The target is a NUDIX hydrolase from Alphaproteobacteria.

Target sequence: MRRCGEAPLKGVAYRDRPGAYGVLLLDGDVLLAAQNGALLLPGGGIDPGESPVRALHREVREETGWRIGAPARLAVFARYCWLPEYHYHARKVQHIYVARPIRPLGPPSEPDHVAVWMRAARAVDLLAVEGEARALEAALRRPRLSRP

Starting nanobody, numbered sequentially along the chain: EVQLVESGGGLVQPGGSLRLSCAASGFSFEDVAIIHWVRRAPGKGEELVARIIPEVSLTYYADSVKGRFTISADISKNTAYLQMNSLRVEDTAVYYCARSQYGRDDGLDIGSFDHWGQGTLVTVSS

Predicted structure:
Amino acid sequence: MRRCGEAPLKGVAYRDRPGAYGVLLLDGDVLLAAQNGALLLPGGGIDPGESPVRALHREVREETGWRIGAPARLAVFARYCWLPEYHYHARKVQHIYVARPIRPLGPPSEPDHVAVWMRAARAVDLLAVEGEARALEAALRRPRLSRP
Amino acid sequence: EVQLVESGGGLVQPGGSLRLSCAASGFSFEDVAIIHWVRRAPGKGEELVARIIPEVSLTYYADSVKGRFTISADISKNTAYLQMNSLRVEDTAVYYCARSQYGRDDGLDIGSFDHWGQGTLVTVSS
Repeated sequence: MRRCGEAPLKGVAYRDRPGAYGVLLLDGDVLLAAQNGALLLPGGGIDPGESPVRALHREVREETGWRIGAPARLAVFARYCWLPEYHYHARKVQHIYVARPIRPLGPPSEPDHVAVWMRAARAVDLLAVEGEARALEAALRRPRLSRP
Repeated sequence: EVQLVESGGGLVQPGGSLRLSCAASGFSFEDVAIIHWVRRAPGKGEELVARIIPEVSLTYYADSVKGRFTISADISKNTAYLQMNSLRVEDTAVYYCARSQYGRDDGLDIGSFDHWGQGTLVTVSS
């Protein structure tokens, strides 16, 4: 599995944290989530007993308020980070999907998240997570996934 | 050539306000750019104060200034601003405007910023 970002710290225990994240493309634009001044692919951890696709739909709704179409698998990578809200070191396994935003269902239910629309090509440089930026870039090279 | 020029520093009493400006040339805020304010207090290292992604007006603030400072950008003037309210003696520092083109390093790695202004001195003293 490809690692993005820094190597794991020596002597530190990391917990695996599988998650589902979306490259949400519509007409050359991408729907992102902003949290704490960072631009991110919408997504998050997979709950116990939850499929990755169900996790993706749930997280996108929570963070952006949008309904999405049927997602297609794109990429997977791991990154090592500290999770301050959970107080542990994680090996985040990010399962990346491509999906089309369909319509807004309401405001985000996560109060520290804001939905952000921008041109997808510009977002490649601005995304905070390298693996997410590479996944967006890869999606833009696949004509059927990036064109209306 | 990319240039950043700060202005608006000066002497102010505690509780006062200043507005710093960062005029950019050689690139446009309409392009990919992240603008940062960094300060260096006497005898201390560099501290990230605030940053903005002007294209989407996305901001971040250090805890030490949150609620007191506001970063903004005027795209038509290619200028970023730092409104500093409720100033304290510990805000005394040289304030620098800096640029980065990528959001991928944690946004806190000051060593990765590619262009810096000359700095403007803010002194907070009674």

All structures and outcomes here are computed predictions, and none has been tested experimentally.

## Variant 1

What happens when the binder takes D31Q in CDR1 and R51N in CDR2?

Result: Predicted affinity decreases, so the starting design remains the reference. The backbone of D31 hydrogen-bonds to target R122, whereas Q31 only brushes it. The shorter N51 also gives up R51's light contact with target N36 and G37. Either loss could contribute.

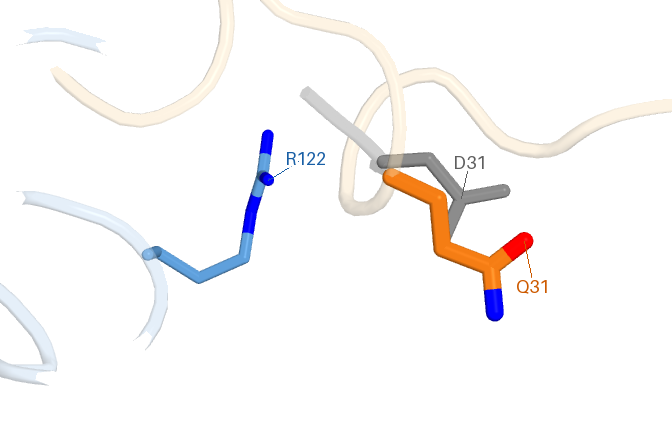
D31Q beside target R122, with the old side chain in gray, the new one in orange and the target in blue. Only one of the repeated predictions is pictured each time, with dashes for its possible hydrogen bonds; the description keeps to bonds found in a majority of the models.

## Variant 2

How does the binder fare with E55R in CDR2 and G103P in CDR3?

Result: It scores far below the reference. Before the swaps, E55 grazes target M118 and R122, and G103 shares a backbone hydrogen bond with target D125. The variant cannot be placed reliably, so causes are inferred: arginine would bring positive charge near R122, and proline restricts the backbone and lacks an amide hydrogen.

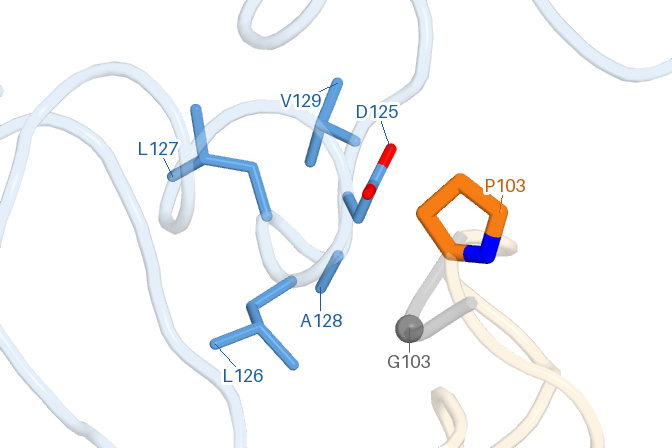
G103P with target D125, L126, L127, A128 and V129.

## Variant 3

Do two conservative swaps, I53L and Y102F, make a difference?

Result: They are expected to reduce affinity. Binder position 53 still rests against target L39, position 102 still meets target D125, and binder E55 even gains contact with target R122. These contacts do not explain the decline.

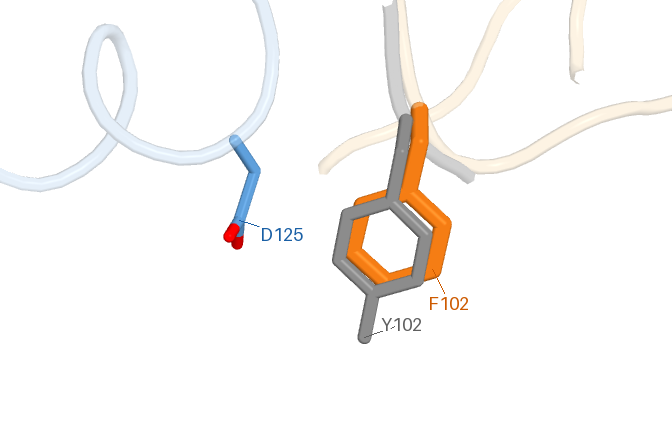
Y102F next to target D125.

## Variant 4

What follows from V56K in CDR2 together with Q101I in CDR3?

Result: This is a much poorer predicted binder, with no dependable binding geometry. In the reference, V56 sits against V116 and M118 on a target strand, while Q101 only skims target D125 and L126. A charged lysine probably suits that hydrophobic patch badly, although Q101I may share the blame.

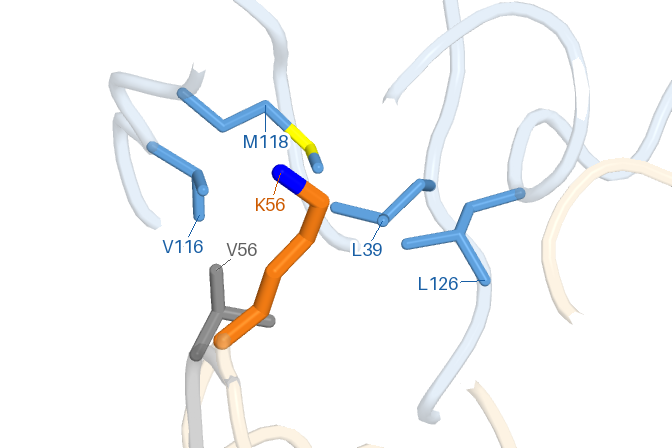
V56K, overlaid on the reference pose, with target L39, V116, M118 and L126.

## Variant 5

How does CDR2 respond to R51T and I53F?

Result: Predicted affinity decreases sharply. R51 originally lies at the edge of target N36 and G37, and I53 leans on target L39. The variant's placement is too uncertain to show new contacts. The phenyl ring may be too bulky here, but its effect cannot be separated from that of R51T.

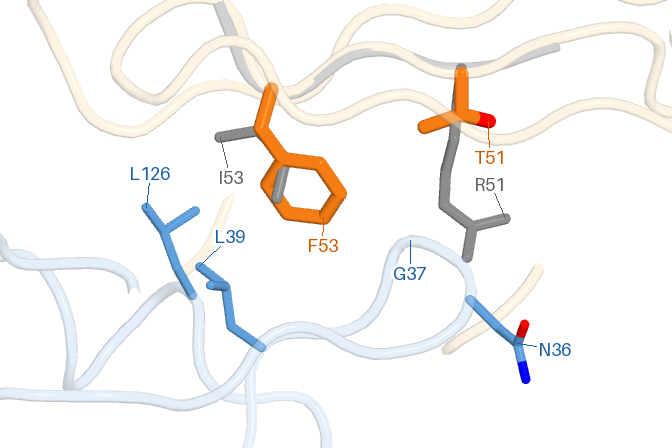
I53F and R51T, overlaid on the reference pose, with target N36, G37, L39 and L126.

## Variant 6

What do V32T, Y102G and R104D do in combination?

Result: They are predicted to diminish binding. V32 lies against target R122 and L126, but the polar T32 meets target D125 instead. R104 hydrogen-bonds to the backbone of target V124 and touches A128 and E130, whereas D104 makes a backbone bond with A128. The pairing along CDR3 also shifts: G102 now bonds to target D125, and G103 to target L127. The new bonds apparently fail to repay what is lost.

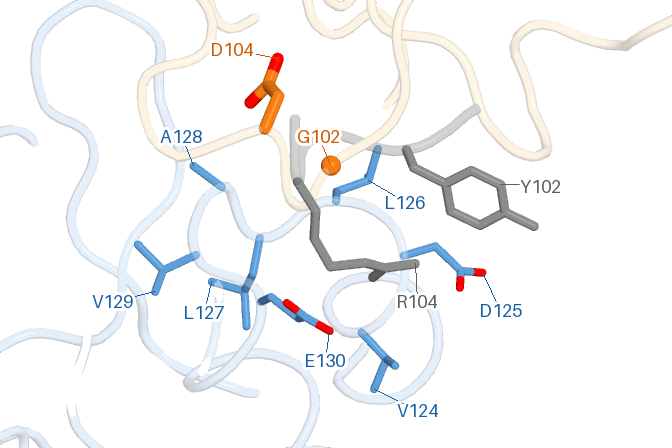
R104D and Y102G along target residues V124 to E130.

## Variant 7

Where do A33Q in CDR1 and Y102S in CDR3 leave the design?

Result: It scores above the reference and replaces it, carrying both swaps forward. Position 33 has no lasting target contact before or after, and S102 touches target D125 less than tyrosine does. The gains lie elsewhere: binder E55 settles against target R122, and binder R104 adds a hydrogen bond to the backbone of target L127. A smaller neighbor may help R104 seat itself, though neither swap is tested alone.

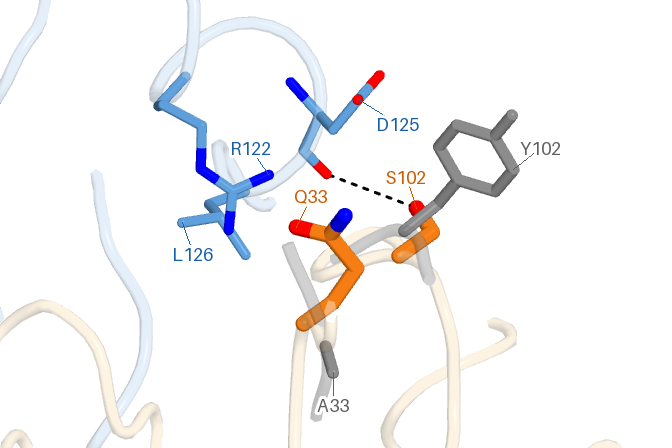
Y102S and A33Q with target R122, D125 and L126.

## Variant 8

What is the effect of the larger hydrophobic side chains in I53F and G103L?

Result: The pair is expected to reduce affinity greatly, and no trustworthy pose emerges. In the reference, I53 nestles against target L39 and L126, and G103 bonds to the backbone of target D125. Extra bulk could disrupt either site. Both variants containing I53F fare badly, but each carries a second swap.

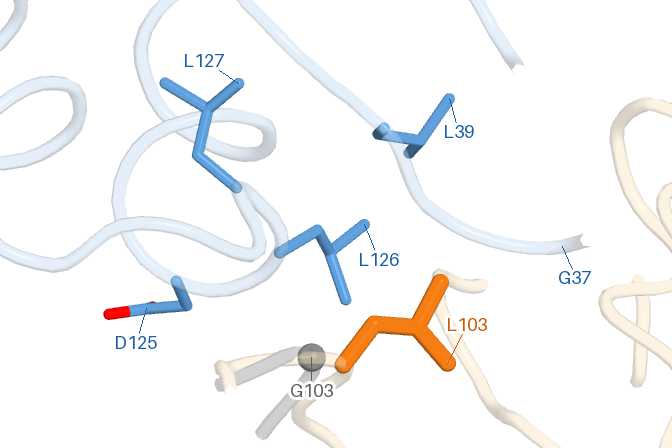
G103L with target G37, L39, D125, L126 and L127.

## Variant 9

What if Q33A and S102Y restore the starting residues while D106Q is added in CDR3?

Result: The variant scores far below the reference. Y102 again presses on target D125, and binder R104 loses its bond to target L127, which supports linking that bond to the swaps at 33 and 102. Neither 33 nor 106 holds a steady target contact, so any effect of theirs is probably indirect.

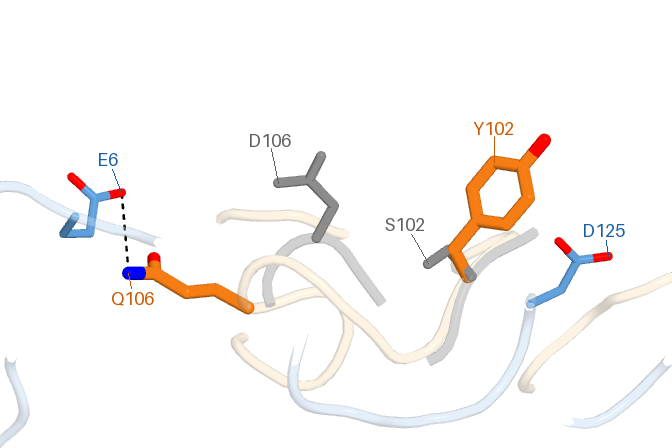
S102Y and D106Q with target E6 and D125.

## Variant 10

How do E30S in CDR1 and L58V in CDR2 affect the design?

Result: Predicted affinity increases, and this becomes the reference. Where E30 only brushes target R122, S30 hydrogen-bonds to it through its backbone. The shorter V58 keeps leucine's contacts with target A34 and G37 but no longer reaches L39. The new bond is a plausible contributor, though the credit cannot be divided.

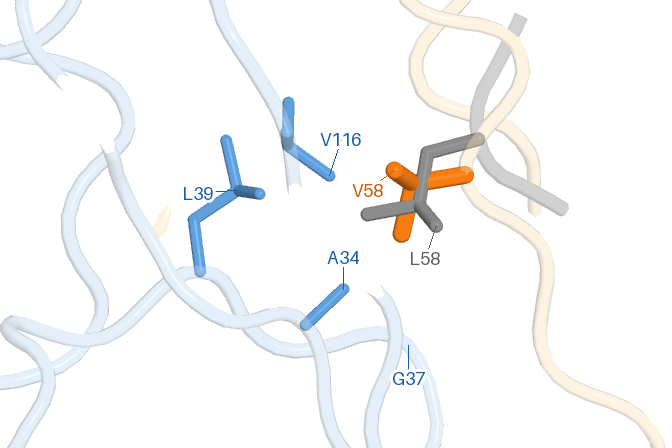
L58V with target A34, G37, L39 and V116.

## Variant 11

What comes of shortening three residues with E55D, S102G and R104Q?

Result: These swaps are predicted to diminish binding severely. R104 bonds to the backbone of target V124 and L127 and forms a salt bridge with E130, while Q104 merely grazes L127 and A128. As in variant 6, G102 takes over the bond to target D125 and G103 moves to target L127. D55 keeps the salt bridge to target R122. Binder D55 and L108 gain contact with target L126 and A38, respectively, but binder I34 leaves L126. Losing the arginine's network probably matters, as may the shifted loop.

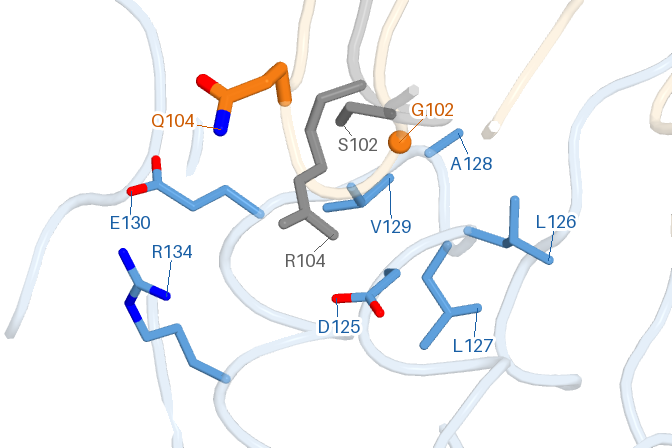
R104Q and S102G with target D125 to E130 and R134.

## Variant 12

How does a variant with S30D and R104H compare?

Result: It is a far poorer predicted binder. D30 retains the backbone bond to target R122. H104 still bonds to target V124 and L127 and touches E130 and A133, but lacks arginine's salt bridge and its packing against D125, A128 and V129. A shorter, mostly neutral histidine seems an incomplete substitute, though S30D may also count.

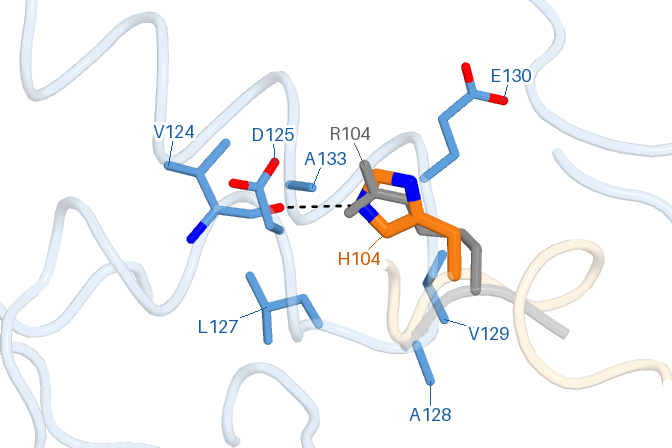
R104H with target V124, D125, L127 to E130, and A133.

## Variant 13

What do Q101K and L108F change in CDR3?

Result: Predicted affinity stays about level, and the reference is retained. K101, like glutamine, only skims target D125, and neither residue at 108 makes lasting contact. Binder Y60 loses contact with target N36 at little apparent net cost.

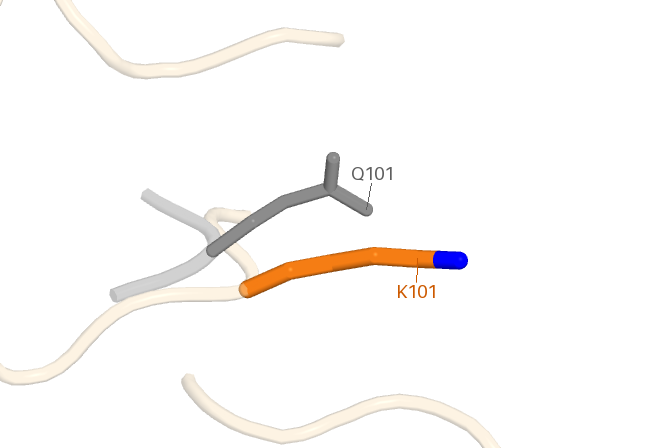
Q101K, with no target residue near enough to draw.

## Variant 14

What happens with D31S and I34L in CDR1, plus G103R in CDR3?

Result: Predicted affinity decreases steeply. Position 31 still just brushes target R122. I34 rests on target L126, but L34 only grazes G37, and R103 loses glycine's backbone bond to target D125 without finding another partner. Binder I53 also leaves L126 as binder E55 moves against it. Poorer hydrophobic cover of L126 and the missing bond are both plausible causes.

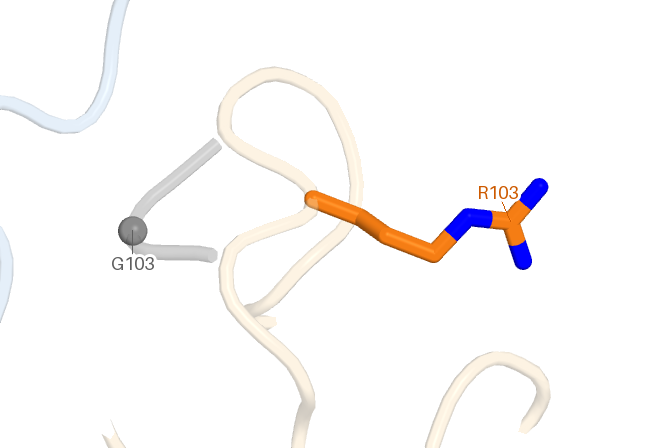
G103R, with the old binder overlaid on the new pose and no target residue near enough to draw.

## Variant 15

How does the design fare with P54V in CDR2 and G107S and L108F in CDR3?

Result: The swaps are expected to enhance affinity, and all three enter the reference. None of these positions has steady target contact beforehand, and afterward only F108 lightly touches target N36 and G37. Elsewhere, binder R51 and R104 gain hydrogen bonds to the backbone of target G37 and D125, respectively. Binder D105 replaces R104 against target A128, and binder Y60 leaves N36. The benefit may come from adjusted loop shapes, with no single swap shown to be responsible.

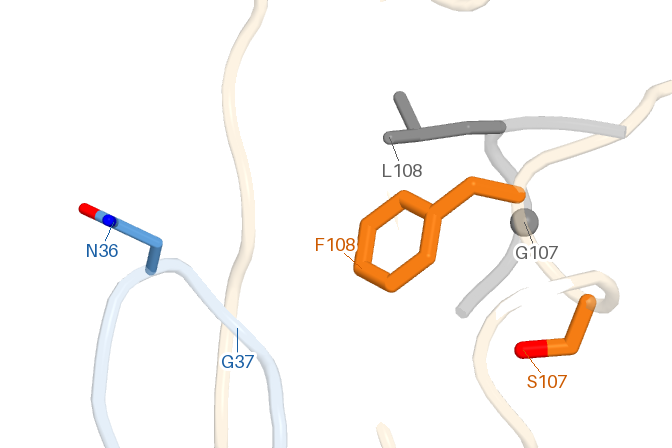
L108F and G107S near target N36 and G37.

## Variant 16

What do the neighboring CDR1 swaps S30N and D31T do?

Result: The variant scores about the same as the reference, which stays in place. N30 preserves the backbone bond to target R122, while T31 trades D31's bond for a glancing contact. Bonding through the backbone may explain why position 30 accepts another side chain here.

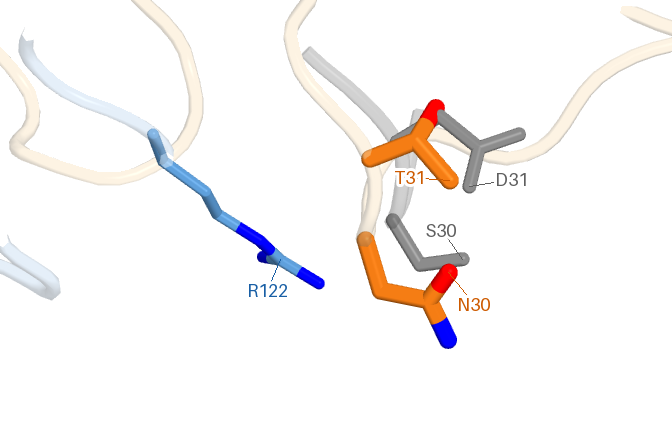
S30N and D31T beside target R122.

## What this target wants

The best design is variant 15, a far better predicted binder than the start, with a confidently modelled interface. It carries E30S, A33Q, P54V, L58V, Y102S, G107S and L108F.

Final sequence: EVQLVESGGGLVQPGGSLRLSCAASGFSFSDVQIIHWVRRAPGKGEELVARIIVEVSVTYYADSVKGRFTISADISKNTAYLQMNSLRVEDTAVYYCARSQSGRDDSFDIGSFDHWGQGTLVTVSS

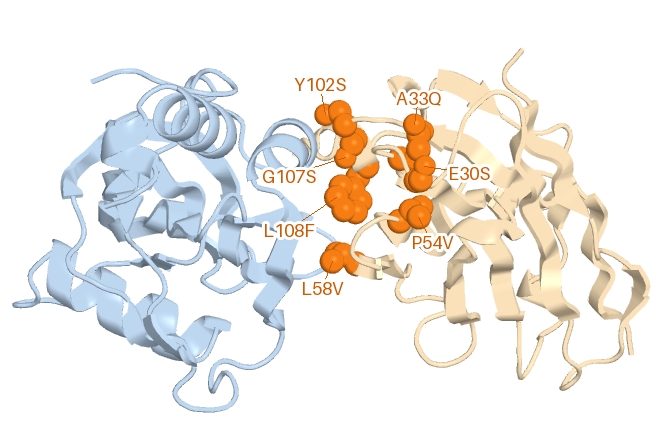
The final complex, with the target in pale blue, the binder in pale orange and side chains that differ from the start as orange spheres.

Since every variant combines swaps, preferences at single positions are inferences. The predictions favor a CDR3 that hydrogen-bonds along the target backbone from V124 to A128, using a small serine at 102, glycine at 103, arginine at 104 and the backbone of D105. The long, positive R104 also pairs with target E130, despite the like charge of target R134 nearby.

They also favor compact aliphatic side chains: binder V32, I34 and I53 around target L126, I53 on L39, V56 on V116 and M118, and V58 on A34 and G37. Around these, target R122 is held by the acidic binder E55 and the backbone of binder positions 30 and 31, while target G37 bonds to binder R51 and T59.

The predictions argue against proline or bulk at binder position 103, replacing R104, a phenyl ring at 53, lysine at 56, and glycine at 102, which accompanies a shifted backbone pairing. Positions with little direct contact remain worth varying, since their swaps can coincide with new bonds elsewhere.